# Reshaping a minibinder for a viral amidase

The target was a permuted papain-like amidase of the YaeF/Yiix C92 family, from Coccolithovirus.

Target sequence: MFRNRRGNLPFQIAGIEMYIYPVDDDAIKFHDLQEGDIIAMEGKRVTSFVIAAASGKVSHVGQMMKLGGKLWLVESVDNINSSITRWDNEGCCPVRSGVSASALPTLMFLYKRSGVYRPTPALTEKELDIMRTEFLKLYGNPYETNLLMFLNAFTGMPTLWKRKNFYCSQLTAYLFRKAGRLNSQYNLIRYKTGNYRPNDLVNSIKCNYKGKLPGTKPIVFKRHVHTDEPTTS

Starting minibinder: MSKITLEMSYRDALKLLRSMLRELESRGDSEQNRKDIESAKDLIEAVKELARKQGVKNPENKPSKKKVAIVA

Predicted complex (target, then binder):
Amino acid sequence: MFRNRRGNLPFQIAGIEMYIYPVDDDAIKFHDLQEGDIIAMEGKRVTSFVIAAASGKVSHVGQMMKLGGKLWLVESVDNINSSITRWDNEGCCPVRSGVSASALPTLMFLYKRSGVYRPTPALTEKELDIMRTEFLKLYGNPYETNLLMFLNAFTGMPTLWKRKNFYCSQLTAYLFRKAGRLNSQYNLIRYKTGNYRPNDLVNSIKCNYKGKLPGTKPIVFKRHVHTDEPTTS
Amino acid sequence: MSKITLEMSYRDALKLLRSMLRELESRGDSEQNRKDIESAKDLIEAVKELARKQGVKNPENKPSKKKVAIVA
Repeated sequence: MFRNRRGNLPFQIAGIEMYIYPVDDDAIKFHDLQEGDIIAMEGKRVTSFVIAAASGKVSHVGQMMKLGGKLWLVESVDNINSSITRWDNEGCCPVRSGVSASALPTLMFLYKRSGVYRPTPALTEKELDIMRTEFLKLYGNPYETNLLMFLNAFTGMPTLWKRKNFYCSQLTAYLFRKAGRLNSQYNLIRYKTGNYRPNDLVNSIKCNYKGKLPGTKPIVFKRHVHTDEPTTS
Repeated sequence: MSKITLEMSYRDALKLLRSMLRELESRGDSEQNRKDIESAKDLIEAVKELARKQGVKNPENKPSKKKVAIVA
């Protein structure tokens, strides 16, 4: 088990910030990640049996966001290992669950599969500012644990966007919707309800697969081309 | 900010970090130095855990083909 007695990232030693990750020549480097990159992960971070059953697999989604001059993984989580470094908003109380941000390199021991999906065309500064502003409004909002909401995410059944609680794909969908990057034509019911699964999200945002994170196997989602018109022969 | 990435075997990383720890332990006692020592110990444990996750056996005493990146 990764031991992080202070929960801080990077490690501060004699005025030097240090961190580590496994070398993986087939992976995207952490320093090559960009704001708005969608990070799909599969592994042990989804700890609720209910979440696993509703999702059809253990998976998690977040996005990269620059906060305080550093790049963080913005996410909504139901529980977080104390060894994972959390963004603390300049010394405010760290949020252990719900809408928050993590130092991505500290997460690598939790996940066995990952995929990096980069929005295209590149997000503008205005779009990034919208997402950042909305994240800050939502910071600390609880993770969604209601069984019916998870079943609706699995089945796509309609629910109203009235909740203050988010599960992982909902948060990312919400932020990309605010930025104008969430395509309603892939699945109109999910667009209206916000009940996105990780695969639905990647198919609702124009993006390119960029690779996997170090030490993981790839997640390559099945891409769906949605059209309202009949295909010609 | 000037960042340096050093890629090395887990054995070499542990040797480097333990050398750093010995240097910190050789300095005068201060509150900051005690914090630095504790952080260095935590980092050494993080490298050992990552080696374990990568299937590297006995990383202190055997070279491995698997490598770790240390960013400073």

Every structure and binding outcome here was predicted by computer rather than measured.

## The second helix and its neighbouring strands

The first candidate, Tyr10Leu/Asp42Glu/Ala46Gly/Ile70Val, was predicted to lose much of its affinity for the target. In the starting binder, Asp42 formed a salt bridge with target Arg5 and lay against Phe11, while Ile70 rested on target Ile20. Tyr10 and Ala46 only grazed the surface. Glycine may have loosened the helix, but the candidate could not be placed reliably, so its contacts offered no explanation. The start remained the incumbent, the best design so far.

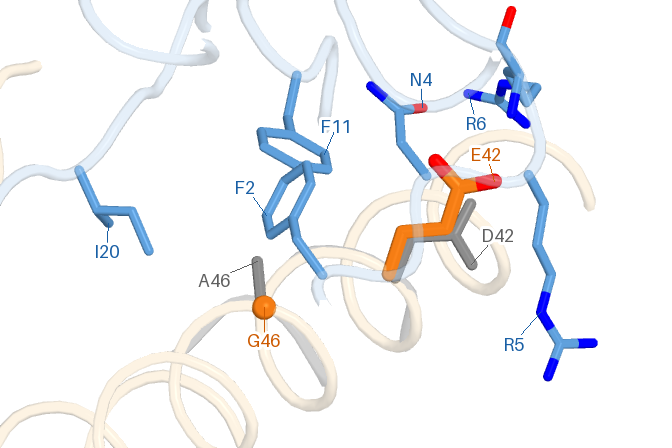
Asp42Glu and Ala46Gly laid onto the earlier pose near target Arg5, Phe11 and Ile20, with old side chains gray, new ones orange and target residues blue. These views use one predicted model apiece and draw its polar contacts as dashes; the description keeps to bonds found in a majority of the models.

Relative to the incumbent, Glu45Gln/Ile70Tyr made the modelled interaction far weaker. Binder Glu45 had no lasting contact to lose, which casts suspicion on position 70, where tyrosine may have been too bulky to sit against target Ile20. No dependable structure emerged to check this.

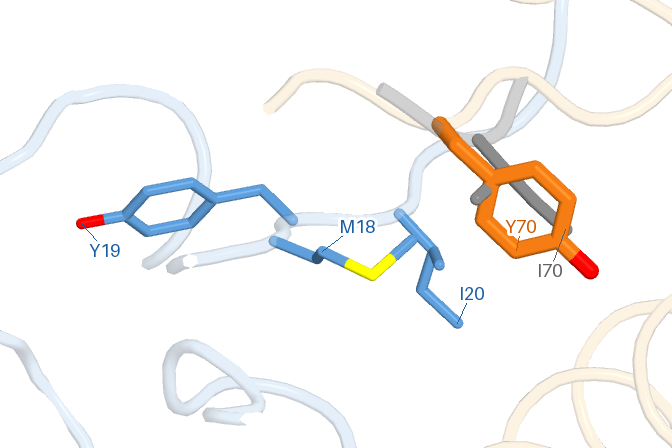
Ile70Tyr beside target Met18, Tyr19 and Ile20.

For Asp42Phe/Glu49Gln/Gln54Arg, predicted affinity declined. The swaps removed the acid paired with target Arg5 and replaced the glutamine lying on target Pro22, while binder Glu49 had no regular partner. Where the new side chains settled was uncertain.

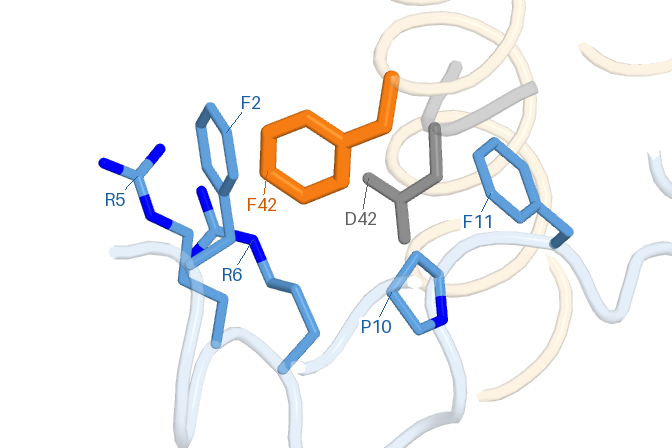
Asp42Phe with target Arg5, Pro10 and Phe11.

Glu7Asp/Glu49Asp/Gln54Phe/Ile70Met was expected to lose affinity. Binder Glu7 had touched target Val23 and formed a salt bridge with Lys29, which a shorter aspartate might struggle to reach. The side chains on target Pro22 and Ile20 changed too, and without a trustworthy pose the cause stayed open.

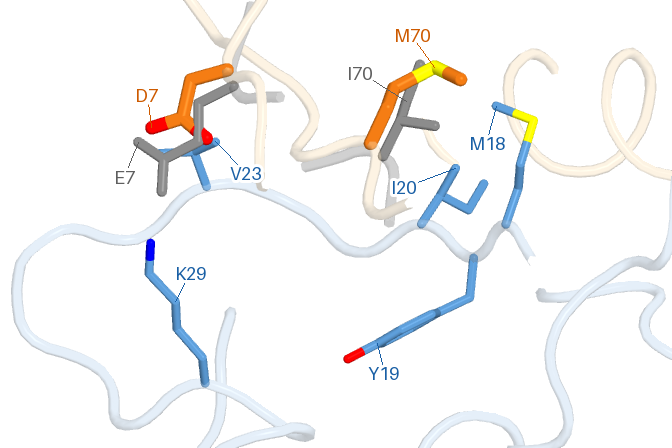
Ile70Met and Glu7Asp with target Ile20, Val23 and Lys29.

Against the incumbent, Asp42Phe/Glu49Gln/Lys53Asn/Gln54Arg made the predicted interaction far stronger, and all four swaps were carried forward. The binder shifted, setting Phe42 among the target's hydrophobic Phe11, Ile84 and Phe109. Binder Gln49 and Ala46 also met Phe109, and Asn53 hydrogen-bonded to its backbone. Arg54 bonded to the backbone of target Val23 and leaned on Gly215.

Only Lys53Asn separated this candidate from the unsuccessful Asp42Phe/Glu49Gln/Gln54Arg, so it made the difference in that background. Lys53 had sat near target Lys44, and a neutral amide plausibly traded repulsion for a hydrogen bond. Whether it would help alone was untested.

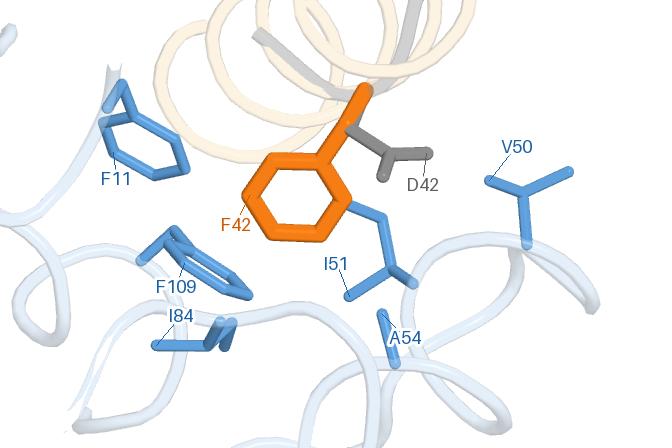
Asp42Phe near target Phe11, Ile84 and Phe109, with the old binder laid onto the new pose.

## Around the end of the second helix

With Arg54Pro/Val68Thr/Ala72Gly, computed affinity fell sharply, and no clear binding mode remained. Proline cannot reproduce arginine's hydrogen bond to target Val23 and tends to break helices. Threonine added polarity where binder Val68 had met target Tyr21. Either could have mattered, whereas binder Ala72 had made only glancing contact.

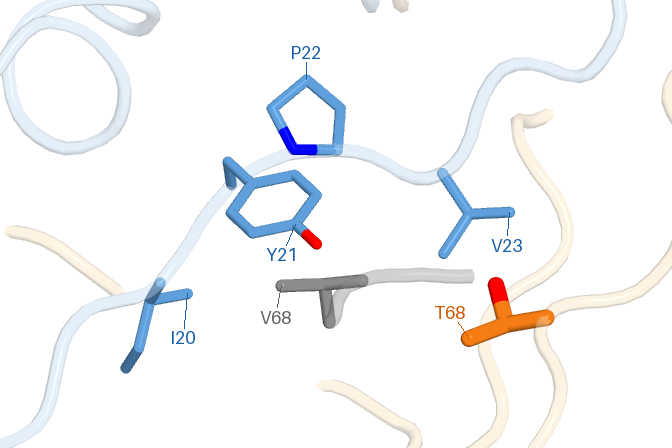
Val68Thr laid onto the earlier pose beside target Ile20, Tyr21 and Pro22.

Gln49Glu/Asn53Arg/Arg54Gln was predicted to lose a great deal of affinity. Glu49 gained a salt bridge with target Arg45, and Arg53 bonded to the backbone of target Met108 and Tyr111 instead of Phe109. However, Arg53 also brought positive charge close to Arg45, and Gln54 rested on target Pro22 without the bond to Val23. Those costs may have outweighed the new polar contacts.

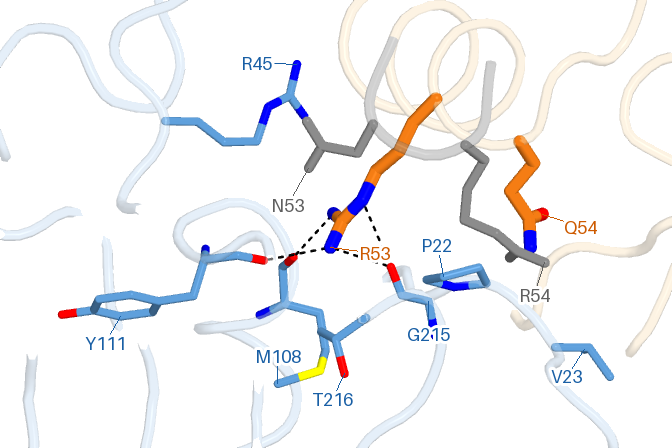
Asn53Arg and Arg54Gln with target Pro22, Val23, Arg45, Met108 and Tyr111.

Compared with the incumbent, Leu17Gln/Arg52Lys/Asn53Val/Lys67Glu made the modelled interaction much weaker. Valine's side chain cannot make Asn53's hydrogen bond to target Phe109, so neutrality alone may not suffice there. But binder Leu17 had touched target Ile20, and binder Lys67 had lain against target Val23. With no reliable pose, the blame could not be assigned.

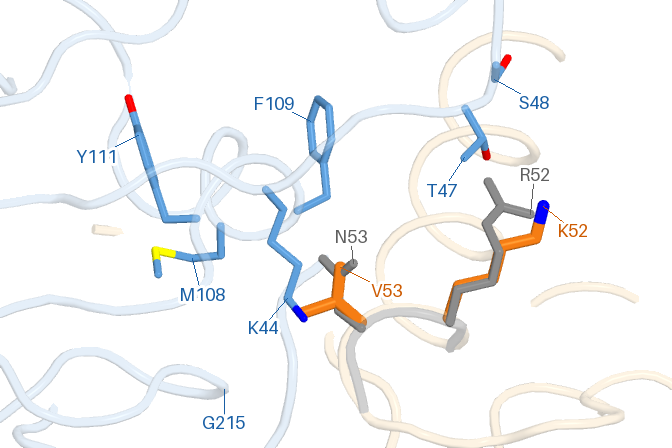
Asn53Val and Arg52Lys laid onto the earlier pose near target Lys44, Phe109 and Tyr111.

## The helix's other end and the strand pairing

For Met8Leu/Asp36Arg, predicted affinity improved, and this candidate became the incumbent. Binder position 8 had no persistent contact before or after. Asp36 had touched target Ile13 and bonded to the backbone of Ala14, whereas Arg36 merely brushed target Gly15. Elsewhere, binder Glu45, Ala46 and Ala72 picked up target Val50, Ile20 and Met18 respectively, while other contacts vanished, including binder Lys3's salt bridge to target Glu17. This mixed exchange did not clearly explain the gain.

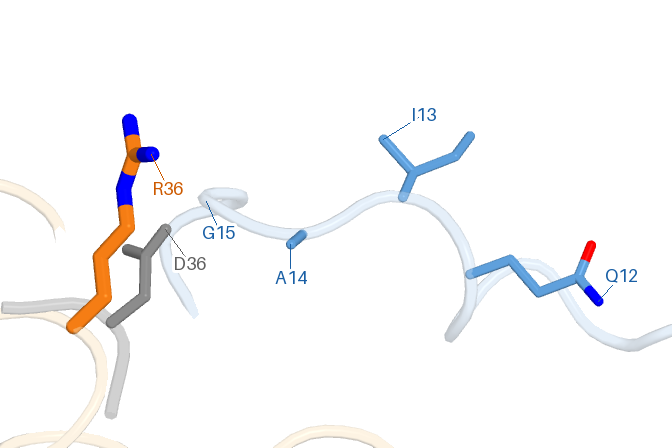
Asp36Arg beside target Ile13, Ala14 and Gly15.

Ile4Val/Ile70Val was expected to give up affinity. Binder position 4 stayed out of steady contact, and Val70 still touched target Ile20. Being one carbon smaller, valine may have fitted less snugly, although an effect of Ile4Val on the binder's own fold was also possible.

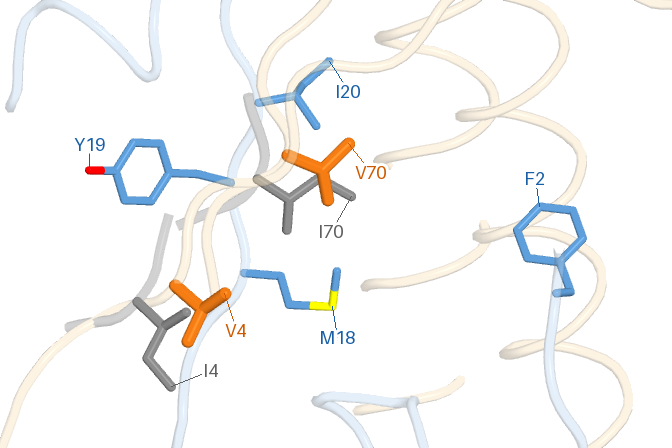
Ile70Val and Ile4Val with target Met18, Tyr19 and Ile20.

Relative to the incumbent, Val68Thr/Ala69Ser made the computed interaction far weaker, leaving no credible pose. Val68 had rested on target Ile20, while Ala69 lay against target Tyr21 and paired with its backbone. Both swaps added hydroxyl groups, which are probably costly to bury along this hydrophobic strand.

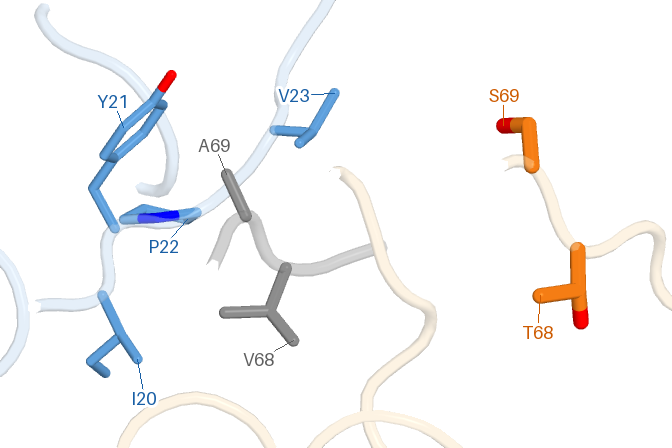
Ala69Ser and Val68Thr laid onto the earlier pose beside target Ile20, Tyr21 and Val23.

## Side-chain size along the helix and strand

For Phe42Trp/Val71Met, predicted affinity dropped steeply. In the incumbent, Phe42 touched target Ile51, Asn81, Ser83 and Phe109. Tryptophan instead met Pro10, Phe49 and Ser83 in a shifted pose. Met71 preserved valine's backbone bond to target Tyr19 and its contacts with Tyr19 and Tyr21, making the larger ring at position 42 the likelier cause.

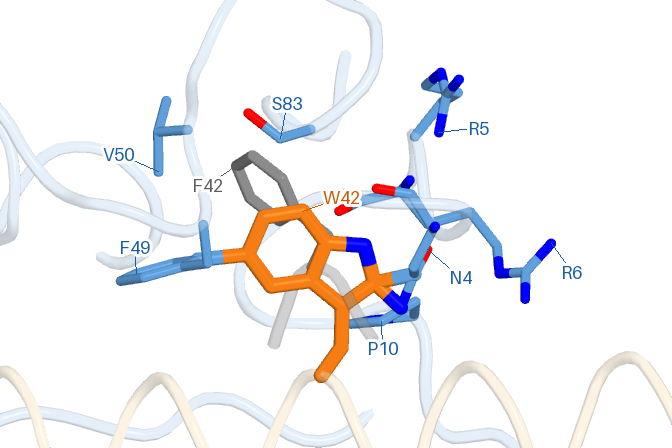
Phe42Trp with target Pro10, Phe49 and Ser83.

Arg54His/Ala69Tyr was predicted to lose affinity. Histidine still touched target Pro22 and Gly215, but lacked arginine's hydrogen bond to Val23 and the salt bridge it had by then formed with target Asp24. Tyr69 kept its backbone pairing and also reached target Val23, while binder Val71 stopped packing against target Tyr19. Arginine's length and charge were probably missed.

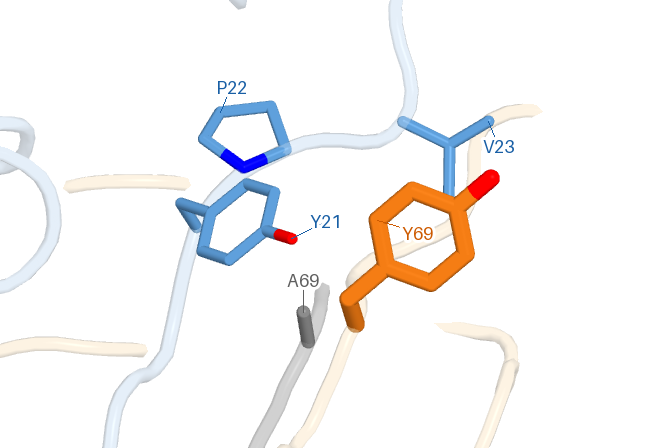
Ala69Tyr beside target Tyr21, Pro22 and Val23.

Set against the incumbent, Phe42Thr/Val71Trp made the modelled interaction much weaker. The binder shifted, and Thr42 retained only target Ser83 from phenylalanine's partners. Trp71 held on to target Tyr19 but lost Tyr21. Threonine seemed too small and polar to replace the ring, though both swaps may have contributed.

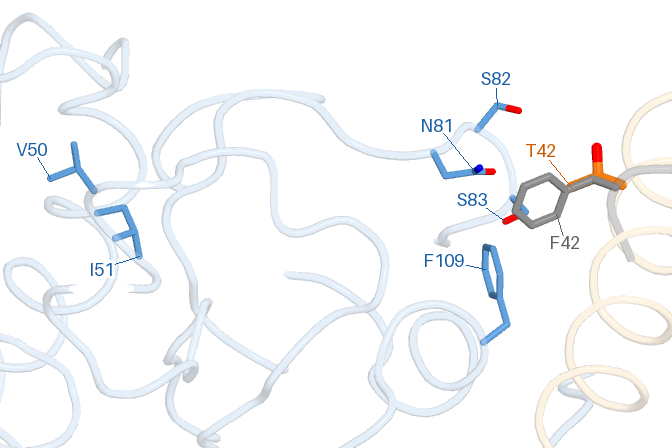
Phe42Thr with target Ile51, Asn81, Ser83 and Phe109.

With Ile4Ala/Gln49Lys/Leu50Gly, computed affinity improved, and the swaps were kept. Gln49 had only skimmed the target, but Lys49 bonded to the backbone of target Lys44 and Val46 and lay along Leu110. Gly50 gave up leucine's packing against target Ile20, Pro22 and Phe109, and formed a backbone-to-backbone hydrogen bond with Phe109.

The pose shifted, bringing binder Tyr10 onto target Phe109 and moving binder Phe42 from there to target Ile84. Removing leucine may have let the helix approach more closely, but no candidate isolated that swap. Position 4 still made no lasting contact.

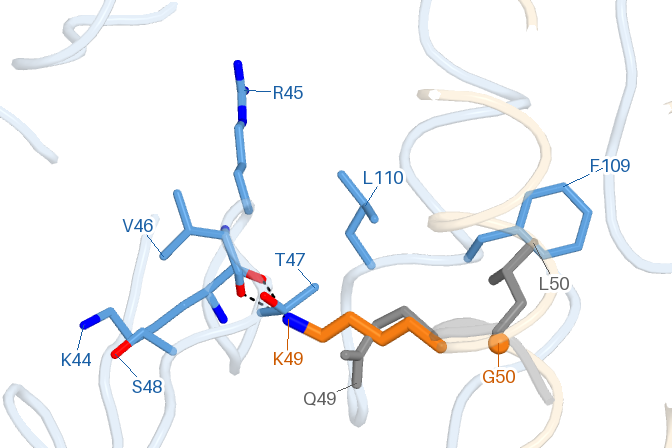
Gln49Lys and Leu50Gly with target Lys44, Val46, Phe109 and Leu110.

## What this target wants

That last candidate was the best overall, with far stronger predicted binding than the start. It carried Ile4Ala/Met8Leu/Asp36Arg/Asp42Phe/Glu49Lys/Leu50Gly/Lys53Asn/Gln54Arg.

Final sequence: MSKATLELSYRDALKLLRSMLRELESRGDSEQNRKRIESAKFLIEAVKKGARNRGVKNPENKPSKKKVAIVA

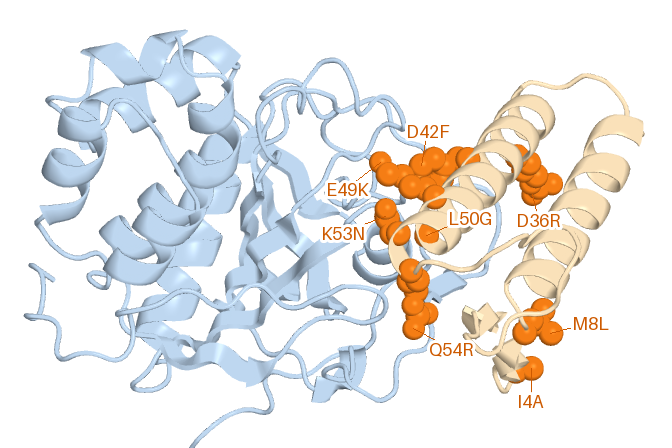
The final complex, with the target pale blue, the binder pale orange and side chains that differ from the start as orange spheres.

The predictions favored backbone pairing of binder Lys67, Ala69 and Val71 with target Val23, Tyr21 and Tyr19, supported by hydrophobic Val68 and Ile70 against target Ile20. Every candidate that altered this stretch fared worse, whether it added polarity or changed size, though each carried several swaps.

On the binder's second helix, they favored phenylalanine at 42, near target Ser83, Ile84 and Leu110, over tryptophan or threonine. Small residues at 46 and 50 suited target Phe109, alongside a lysine at 49 that reached the backbone of target Lys44 and Val46. Arginine at 54 supplied the length and charge to engage target Val23 and Asp24.

The best-isolated preference was for asparagine at binder position 53. There the predictions favored a neutral side chain able to hydrogen-bond to the backbone of target Phe109, and argued against a positive one close to the charges of target Lys44 and Arg45.